The target is a transglycosylase SLT domain-containing protein.

Target sequence: MTLLQKITEGAIGPALALLPTTMDTSEARVMLLAICLQESAGVHRFQVVQGRPGVRGPARGLWQFEKGTRASRGGVWGVYLHHASRKPLEALCAARSVRFDPDAIYGALEYDDALAAGVARLLLWTDPKALPAVGDVEAAWALYLRTWRPGAYTRGTEAQRAALRSKWGSYYSQVLAFMGRG

Starting binder sequence: RRPFRSPEEGEIFQEGFAFYFNELLAALDRFEDASGDERDRRERDAVRALRRLLRFVRRAGGSEAEYRHIVWMLLLAVADSDRLQAELRRFAAQ

A model of the two together, with the target as the first chain:
């Protein structure tokens, strides 16, 4: 079974089955797979810190969420506080036997891929724009940047930003090939 | 090939949406915390905030898919108020 199929069957499918049916679309599945590859290569459930062996960064799960804070409304706290995602998140937590509070959710992301996928889907849900059409790599990139706000991009050099966009292009193409839209 | 919004146009929409949406979120928080007579006042405040947001969305333009998404997202946000839901349905019918 391919990596993308493992992520789909083990995380994304189960998560979307626990969320309102309107949230399960080909557009959503493409975005979730592309972000998973970009953030964790589909394999890392905690943030790896370059040059610091044994040190774990703050991001957790295949979609690399930080906990955030009530004040910043970022990360897990952001999804928890947002009125459009709060009730679906509570239902998701109940279905996954996770207490409905940011500390418990954050702690579970490393060990529950379906919860992590659901939290990621809810973050995308709160964006005001409709999800990009399948194949629209530029709109997908723009959505990723404004929702995940990756530090390597926002604080990076022009060359580092170009490299991240190049990775996105490659990962996005792999996802399209997997979805049969290649 | 259809052009999509420039980065500058997308940024302006996001900033404007965030401003009006944050006002709605604050009004919804106060509505959720209110009881008795105060709750009706806070609901009317939230209706006014929602109307401002929806006016902004309409004026900014967008596809039918974008309007539909915003309506569905906001219906989840305002599930506890028939008045707010009615406002959203009226917007969607336009």
């Amino acid at each position: 079974m391919t990596l993308l199929q493992k992520i789909t069957e083990g995380a994304i499918g189960p998560a979307l089955a626990l969320l309102p049916t309107t949230m399960d679309t080909s557009e959503a599945r493409v975005m979730l797979l592309a972000i998973c590859l970009q953030e964790s290569a589909g394999v890392h459930r905690f943030q790896v810190v370059q040059g610091r062996p044994g040190v774990r960064g703050p991001a957790r799960g295949l979609w690399q969420f930080e906990k955030g804070t009530r004040a910043s409304r970022g990360g897990v706290w952001g999804v928890y506080l947002h009125h459009a995602s709060r009730k679906p998140l509570e239902a998701l937590c109940a279905a996954r036997s996770v207490r409905f509070d940011p500390d418990a959710i954050y702690g579970a992301l490393e060990y529950d891929d379906a919860l992590a996928a659901g939290v990621a889907r809810l973050l995308l849900w709160t964006d005001p724009k409709a999800l990009p059409a399948v194949g629209d790599v530029e709109a997908a990139w723009a959505l990723y940047l404004r929702t995940w706000r990756p530090g390597a991009y926002t604080r990076g050099t022009e060359a580092q930003r170009a490299a991240l966009r190049s990775k996105w292009g490659s990962y996005y193409s792999q996802v399209l090939a997997f979805m049969g839209r290649g | 090939r259809r052009p999509f919004r420039s980065p500058e146009e997308g940024e302006i929409f996001q900033e404007g949406f965030a401003f009006y949406f944050n006002e709605l979120l604050a009004a919804l928080d106060r509505f959720e915390d209110a009881s008795g007579d105060e709750r009706d006042r806070r609901e009317r405040d939230a209706v006014r905030a929602l109307r401002r947001l929806l006016r902004f969305v309409r004026r900014a333009g967008g596809s039918e898919a974008e309007y539909r998404h915003i309506v569905w997202m906001l219906l989840l946000a305002v599930a506890d108020s028939d008045r707010l839901q009615a406002e959203l349905r009226r917007f969607a019918a336009q």

None of these binders was made or assayed; all structures and outcomes are computed predictions.

## Step 1: A77S

The binder's A77, in helix 3, nestled against target H83 and A84. The change A77S greatly loosened the predicted grip, so the starting design remained the running best. The variant could not be placed reliably on the target. Perhaps this snug spot could not bury a hydroxyl without a hydrogen-bond partner.

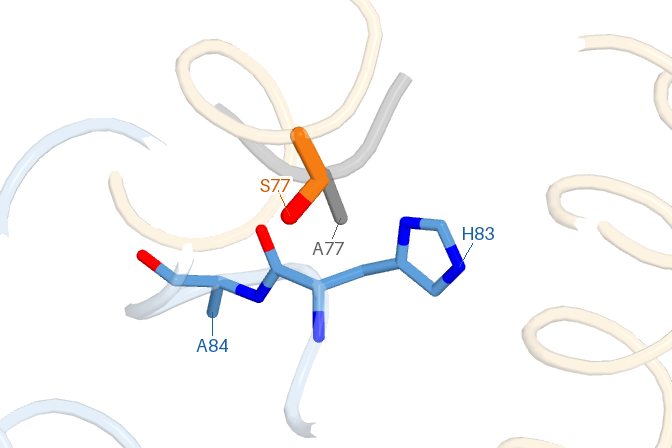
A77S beside target H83 and A84, with the old side chain gray, the new one orange and target residues blue. The close-ups each come from a single predicted structure, whose polar contacts are dashed; the text counts only contacts that most of the models share.

## Step 2: Q14Y

Q14Y replaced a helix 1 glutamine that lay against target P128 and R146. The modelled hold was tighter, and this became the running best. The tyrosine kept only the P128 contact, but an aromatic face probably suited the nonpolar proline ring better than an amide had.

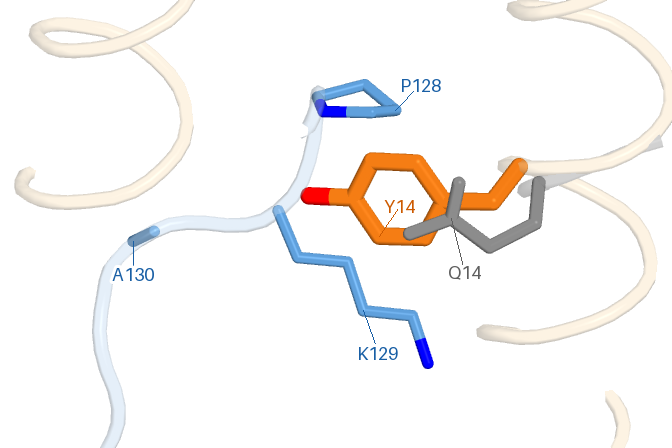
Q14Y near target P128, K129 and A130, with the old binder superposed on the new pose.

## Step 3: E11W

E11W changed a helix 1 glutamate that had no lasting contact with the target. Predicted binding deteriorated sharply, and the change was dropped. The tryptophan reached target R146, while binder F4 and F13 met target K129 and P128, respectively. These added contacts did not explain the decline, though losing an acid near a basic patch may have mattered.

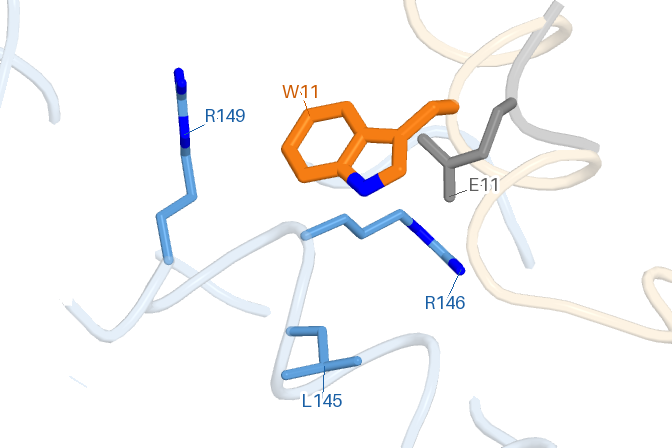
E11W near target L145, R146 and R149, with the old binder superposed on the new pose.

## Step 4: L25Q

Binder L25, in helix 1, rested against target H83. Following L25Q, computed binding was greatly enhanced, giving a new running best. The glutamine preserved that contact and hydrogen-bonded to both the backbone and side chain of H83, which leucine cannot do. That likely accounted for much of the gain. Elsewhere, binder Y14 gained a hydrogen bond to target R146, and binder F4 and F13 engaged the target's P128–K129 loop, while binder L76 left target A84 and P88.

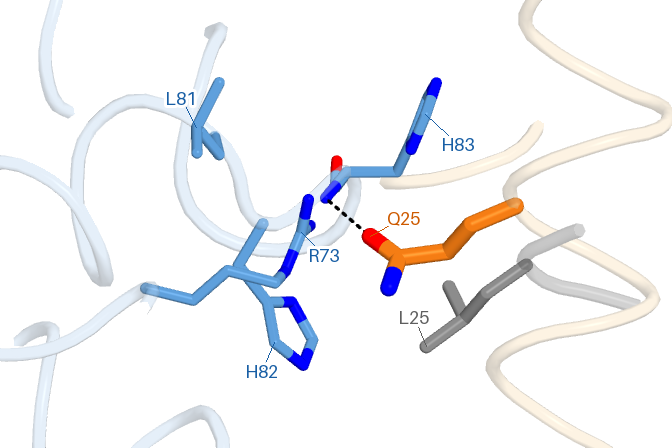
L25Q among target R73, L81, H82 and H83.

## Step 5: Q25D/L76N

Q25D/L76N changed that glutamine on target H83 together with a helix 3 leucine touching target W125. Predicted affinity turned out lower, and neither change was kept. The aspartate retained the H83 bonds and added a salt bridge to target R73, but binder D29 lost its own bond to H83. The asparagine touched target A84 instead of W125. Crowding of acids or loss of hydrophobic cover could have been responsible; the step did not separate them.

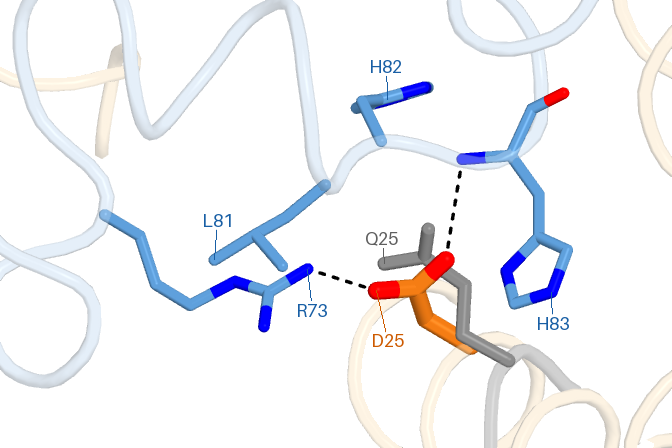
Q25D among target R73, L81, H82 and H83.

## Step 6: L28V

Binder L28, in helix 1, also leaned on target H83. With L28V introduced, the verdict for modelled binding was severe impairment, so leucine stayed. Valine still touched H83, but binder Q25 lost its bond to that side chain, and binder E66 lost its packing against target K129. The shorter, β-branched residue may have supported the histidine less well, and valine is also a poorer helix former.

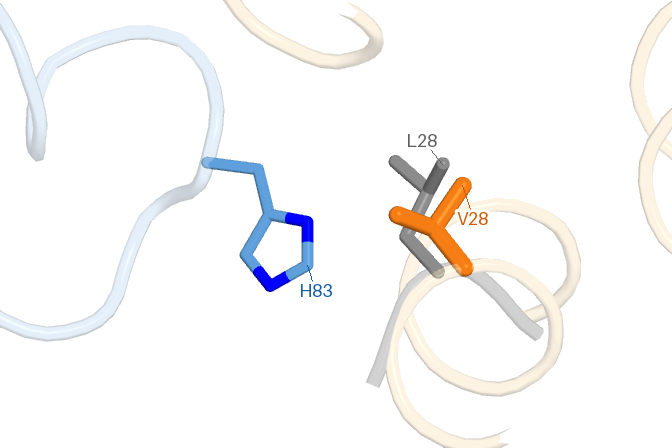
L28V next to target H83.

## Step 7: F13W

The binder was altered by F13W, enlarging a helix 1 ring that sat against target P128. Its predicted grip stayed about as it was, and the running best stood. The tryptophan spanned target P128 and K129, while binder E66 no longer lay against K129, so one contact may simply have replaced another.

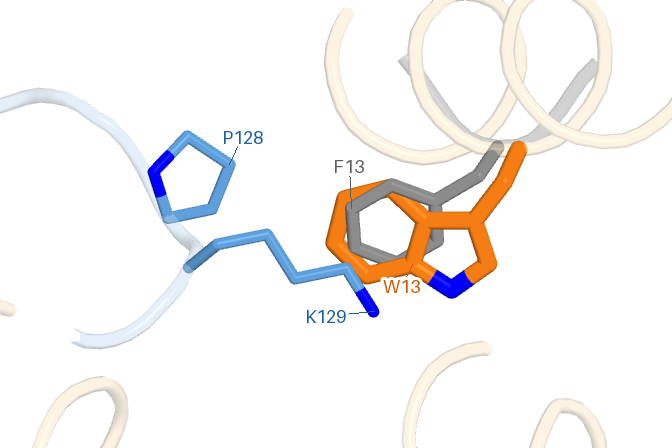
F13W beside target P128 and K129.

## Step 8: F17I

F17I removed another helix 1 ring that met target P128. The computed hold was looser, and phenylalanine was retained. Isoleucine still reached the proline, but binder F4 and F13 came away from that loop, and binder Y14 lost its bond to target R146. New contacts with target H82, A84 and P88 suggested a shift in seating that the flat ring had prevented.

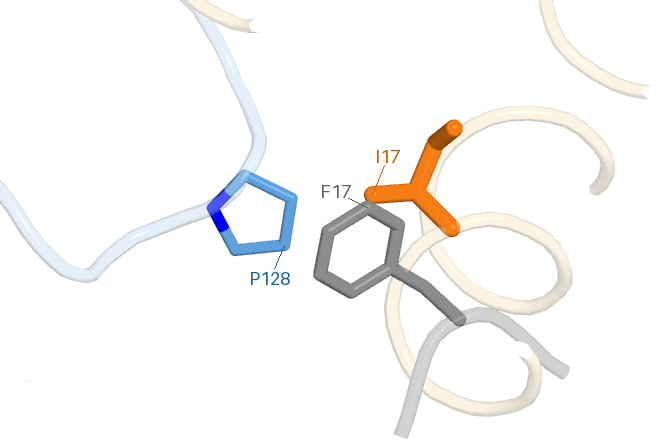
F17I next to target P128.

## Step 9: E32D/E66D

E32D/E66D shortened two binder acids: E32 in helix 1, paired with target R86, and E66 in helix 3, paired with target K129. Predicted binding improved, and both changes entered the running best. Each salt bridge survived, while D32 added a hydrogen bond to target H83 and D66 one to the backbone of target A130. The shorter side chains seemed to place their carboxylates better, though neither change could be credited alone.

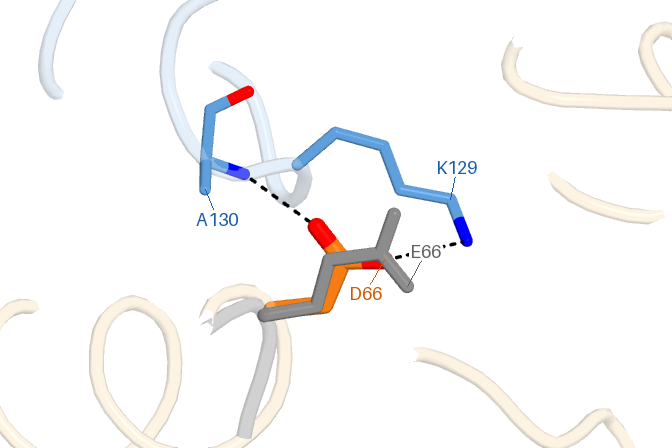
E66D beside target K129 and A130.

## Step 10: Q25L/D80Y

Binder Q25 was hydrogen-bonded to target H83, and D80, in a binder loop, formed a salt bridge with target K87. Following Q25L/D80Y, modelled binding was much reduced, and the pair was discarded. Leucine touched H83 without bonding to it, binder D29 also lost its H83 bond, and the tyrosine gave up K87 and only grazed H83. Step 4 suggested that reverting position 25 was costly, leaving the share due to D80Y uncertain.

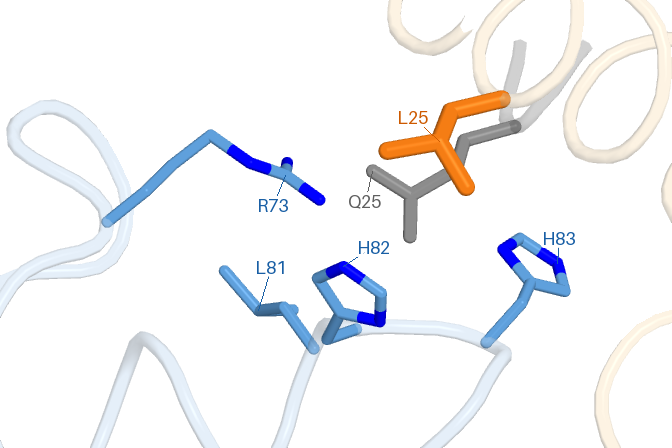
Q25L among target R73, L81, H82 and H83.

## Step 11: Y14L

By now binder Y14 touched target P128, K129 and R146 and hydrogen-bonded to the arginine. Predicted affinity following Y14L turned out essentially unchanged, and tyrosine stayed. Leucine kept contact with P128 and R146 without the bond. Together with step 2, this implied that nonpolar bulk mattered more here than aromaticity or a hydroxyl.

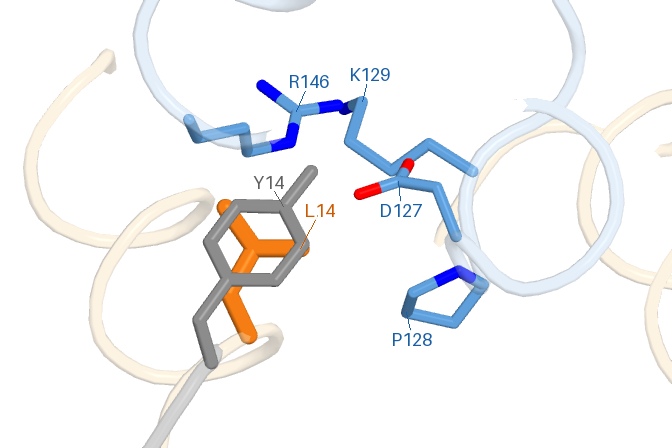
Y14L among target D127, P128, K129 and R146.

## Step 12: G10E

Binder G10, in helix 1, made no persistent contact with the target. With G10E introduced, the verdict for computed binding was no real change, so it was not carried forward. The glutamate formed a salt bridge with target K129 as binder D66 lost its own, probably an even exchange. A new hydrogen bond from binder Y14 to target D127 brought no evident benefit.

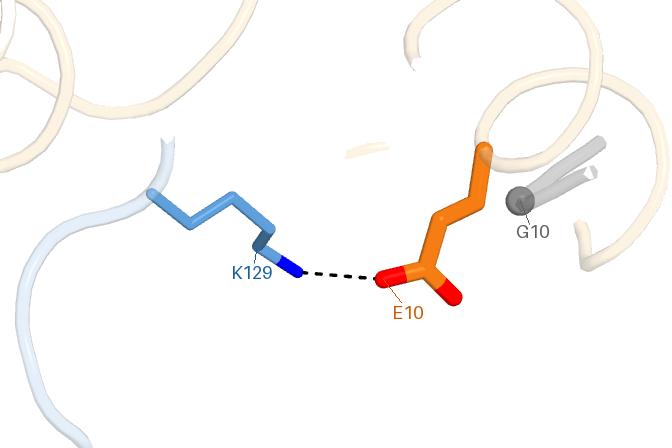
G10E next to target K129.

## Step 13: W72G

The binder was altered by W72G, removing a helix 3 side chain that lay across target T22 and W125. Its predicted grip was left much as before, and the running best kept tryptophan. Glycine only brushed W125. The contacts did not explain this tolerance, but the indole apparently contributed less than its size suggested.

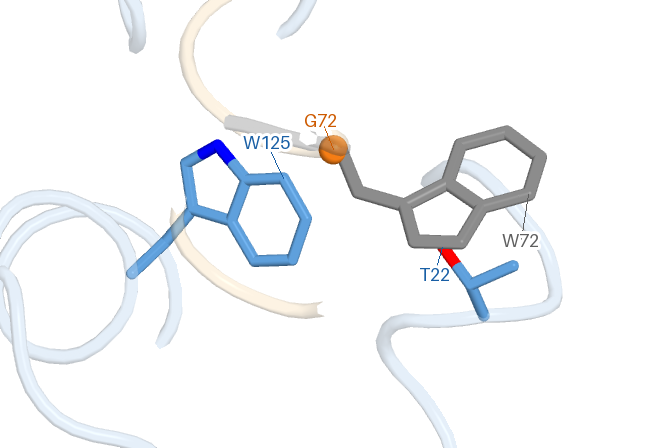
W72G beside target T22 and W125.

## Step 14: R1F/A79L

R1F/A79L changed two binder loop residues, an arginine that skimmed target A139 and an alanine against target K87. The modelled hold was neither clearly tighter nor looser, and neither change was adopted. Phenylalanine found no stable partner, leucine kept the K87 contact, and binder W72 slipped off target T22. Both positions were probably peripheral.

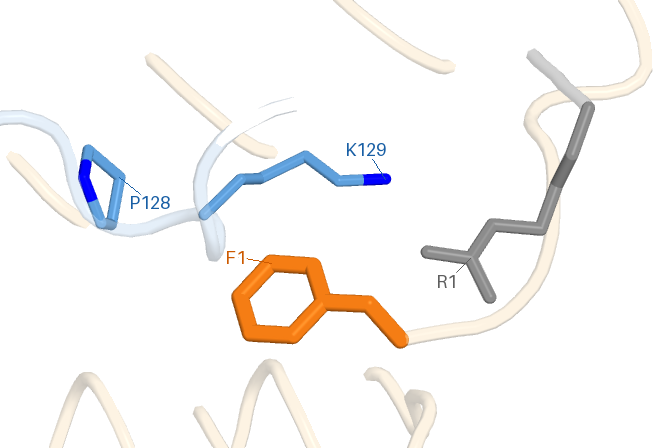
R1F with target P128 and K129, the old binder superposed on the new pose.

## Step 15: D66L

D66L replaced the helix 3 aspartate that engaged target K129 and the backbone of A130. Predicted binding deteriorated, so aspartate remained. Leucine still lay along K129 but could make neither the salt bridge nor the hydrogen bond, and binder I70 lost touch with target P128. The polar interactions were the likely value of this position.

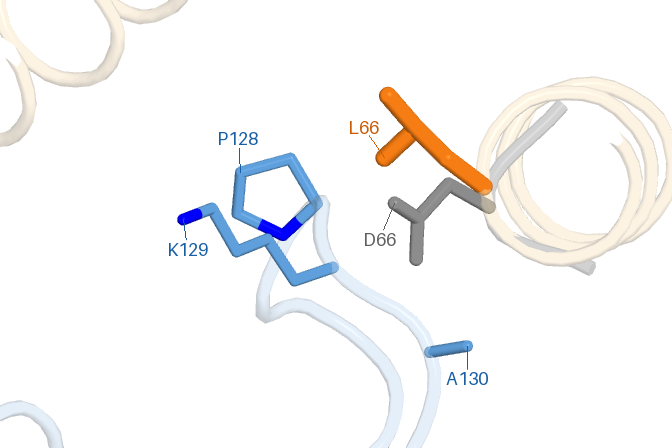
D66L beside target P128, K129 and A130.

## Step 16: M73D/L76F

In the binder's helix 3, M73 sat among target A84, W125 and T126, and L76 adjoined W125. Following M73D/L76F, computed binding was drastically reduced, and the running best stood. No dependable bound arrangement emerged. Burying a charge in methionine's place was a plausible cause, but the bulkier phenylalanine could also have interfered.

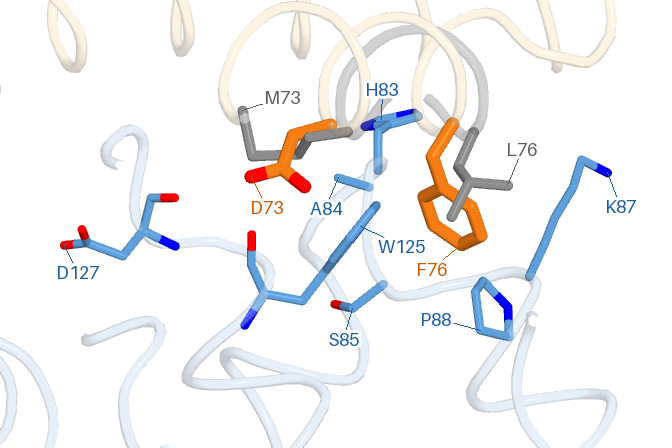
M73D/L76F superposed on the earlier design's pose, near target H83, A84, K87, P88 and W125.

## The overall best design

The best design came from step 9 and carried Q14Y/L25Q/E32D/E66D. It was predicted to bind far better than the start, with a confidently modelled interface.

Final binder sequence: RRPFRSPEEGEIFYEGFAFYFNELQAALDRFDDASGDERDRRERDAVRALRRLLRFVRRAGGSEADYRHIVWMLLLAVADSDRLQAELRRFAAQ

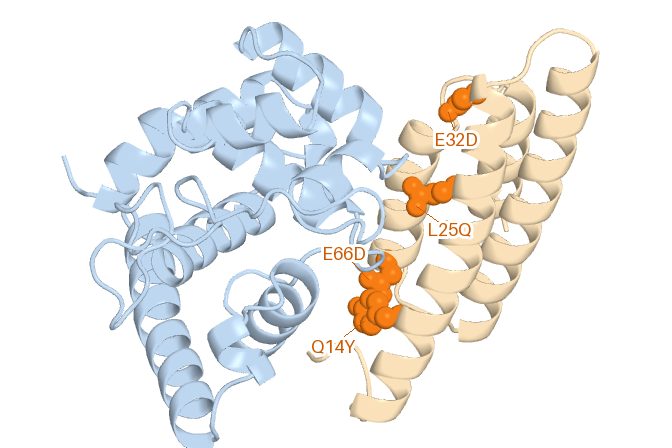
The final complex, with the target pale blue, the binder pale orange and side chains that differ from the start as orange spheres.

## What the predictions favored

Around target H83, the predictions favored hydrogen bonding backed by close nonpolar packing: glutamine at binder position 25, leucine at 28 and alanine at 77. Binder D29 and D32 linked target H83 and R86, although neither was tested alone.

At the target's P128–A130 loop, they favored phenylalanine at binder position 17, tyrosine or leucine at 14, and an acid at 66, with aspartate reaching both K129 and the backbone. Either phenylalanine or tryptophan served at 13. Binder H69 also bonded to the target backbone here but was never varied, while positions 1, 10, 72 and 79 tolerated the changes tried.

The predictions argued against serine at binder position 77, β-branched replacements at 17 and 28, leucine at 25 or 66, and tryptophan at 11. Keeping binder M73 and L76 against target W125, and binder D80 opposite target K87, also looked prudent, though that evidence came only from paired changes.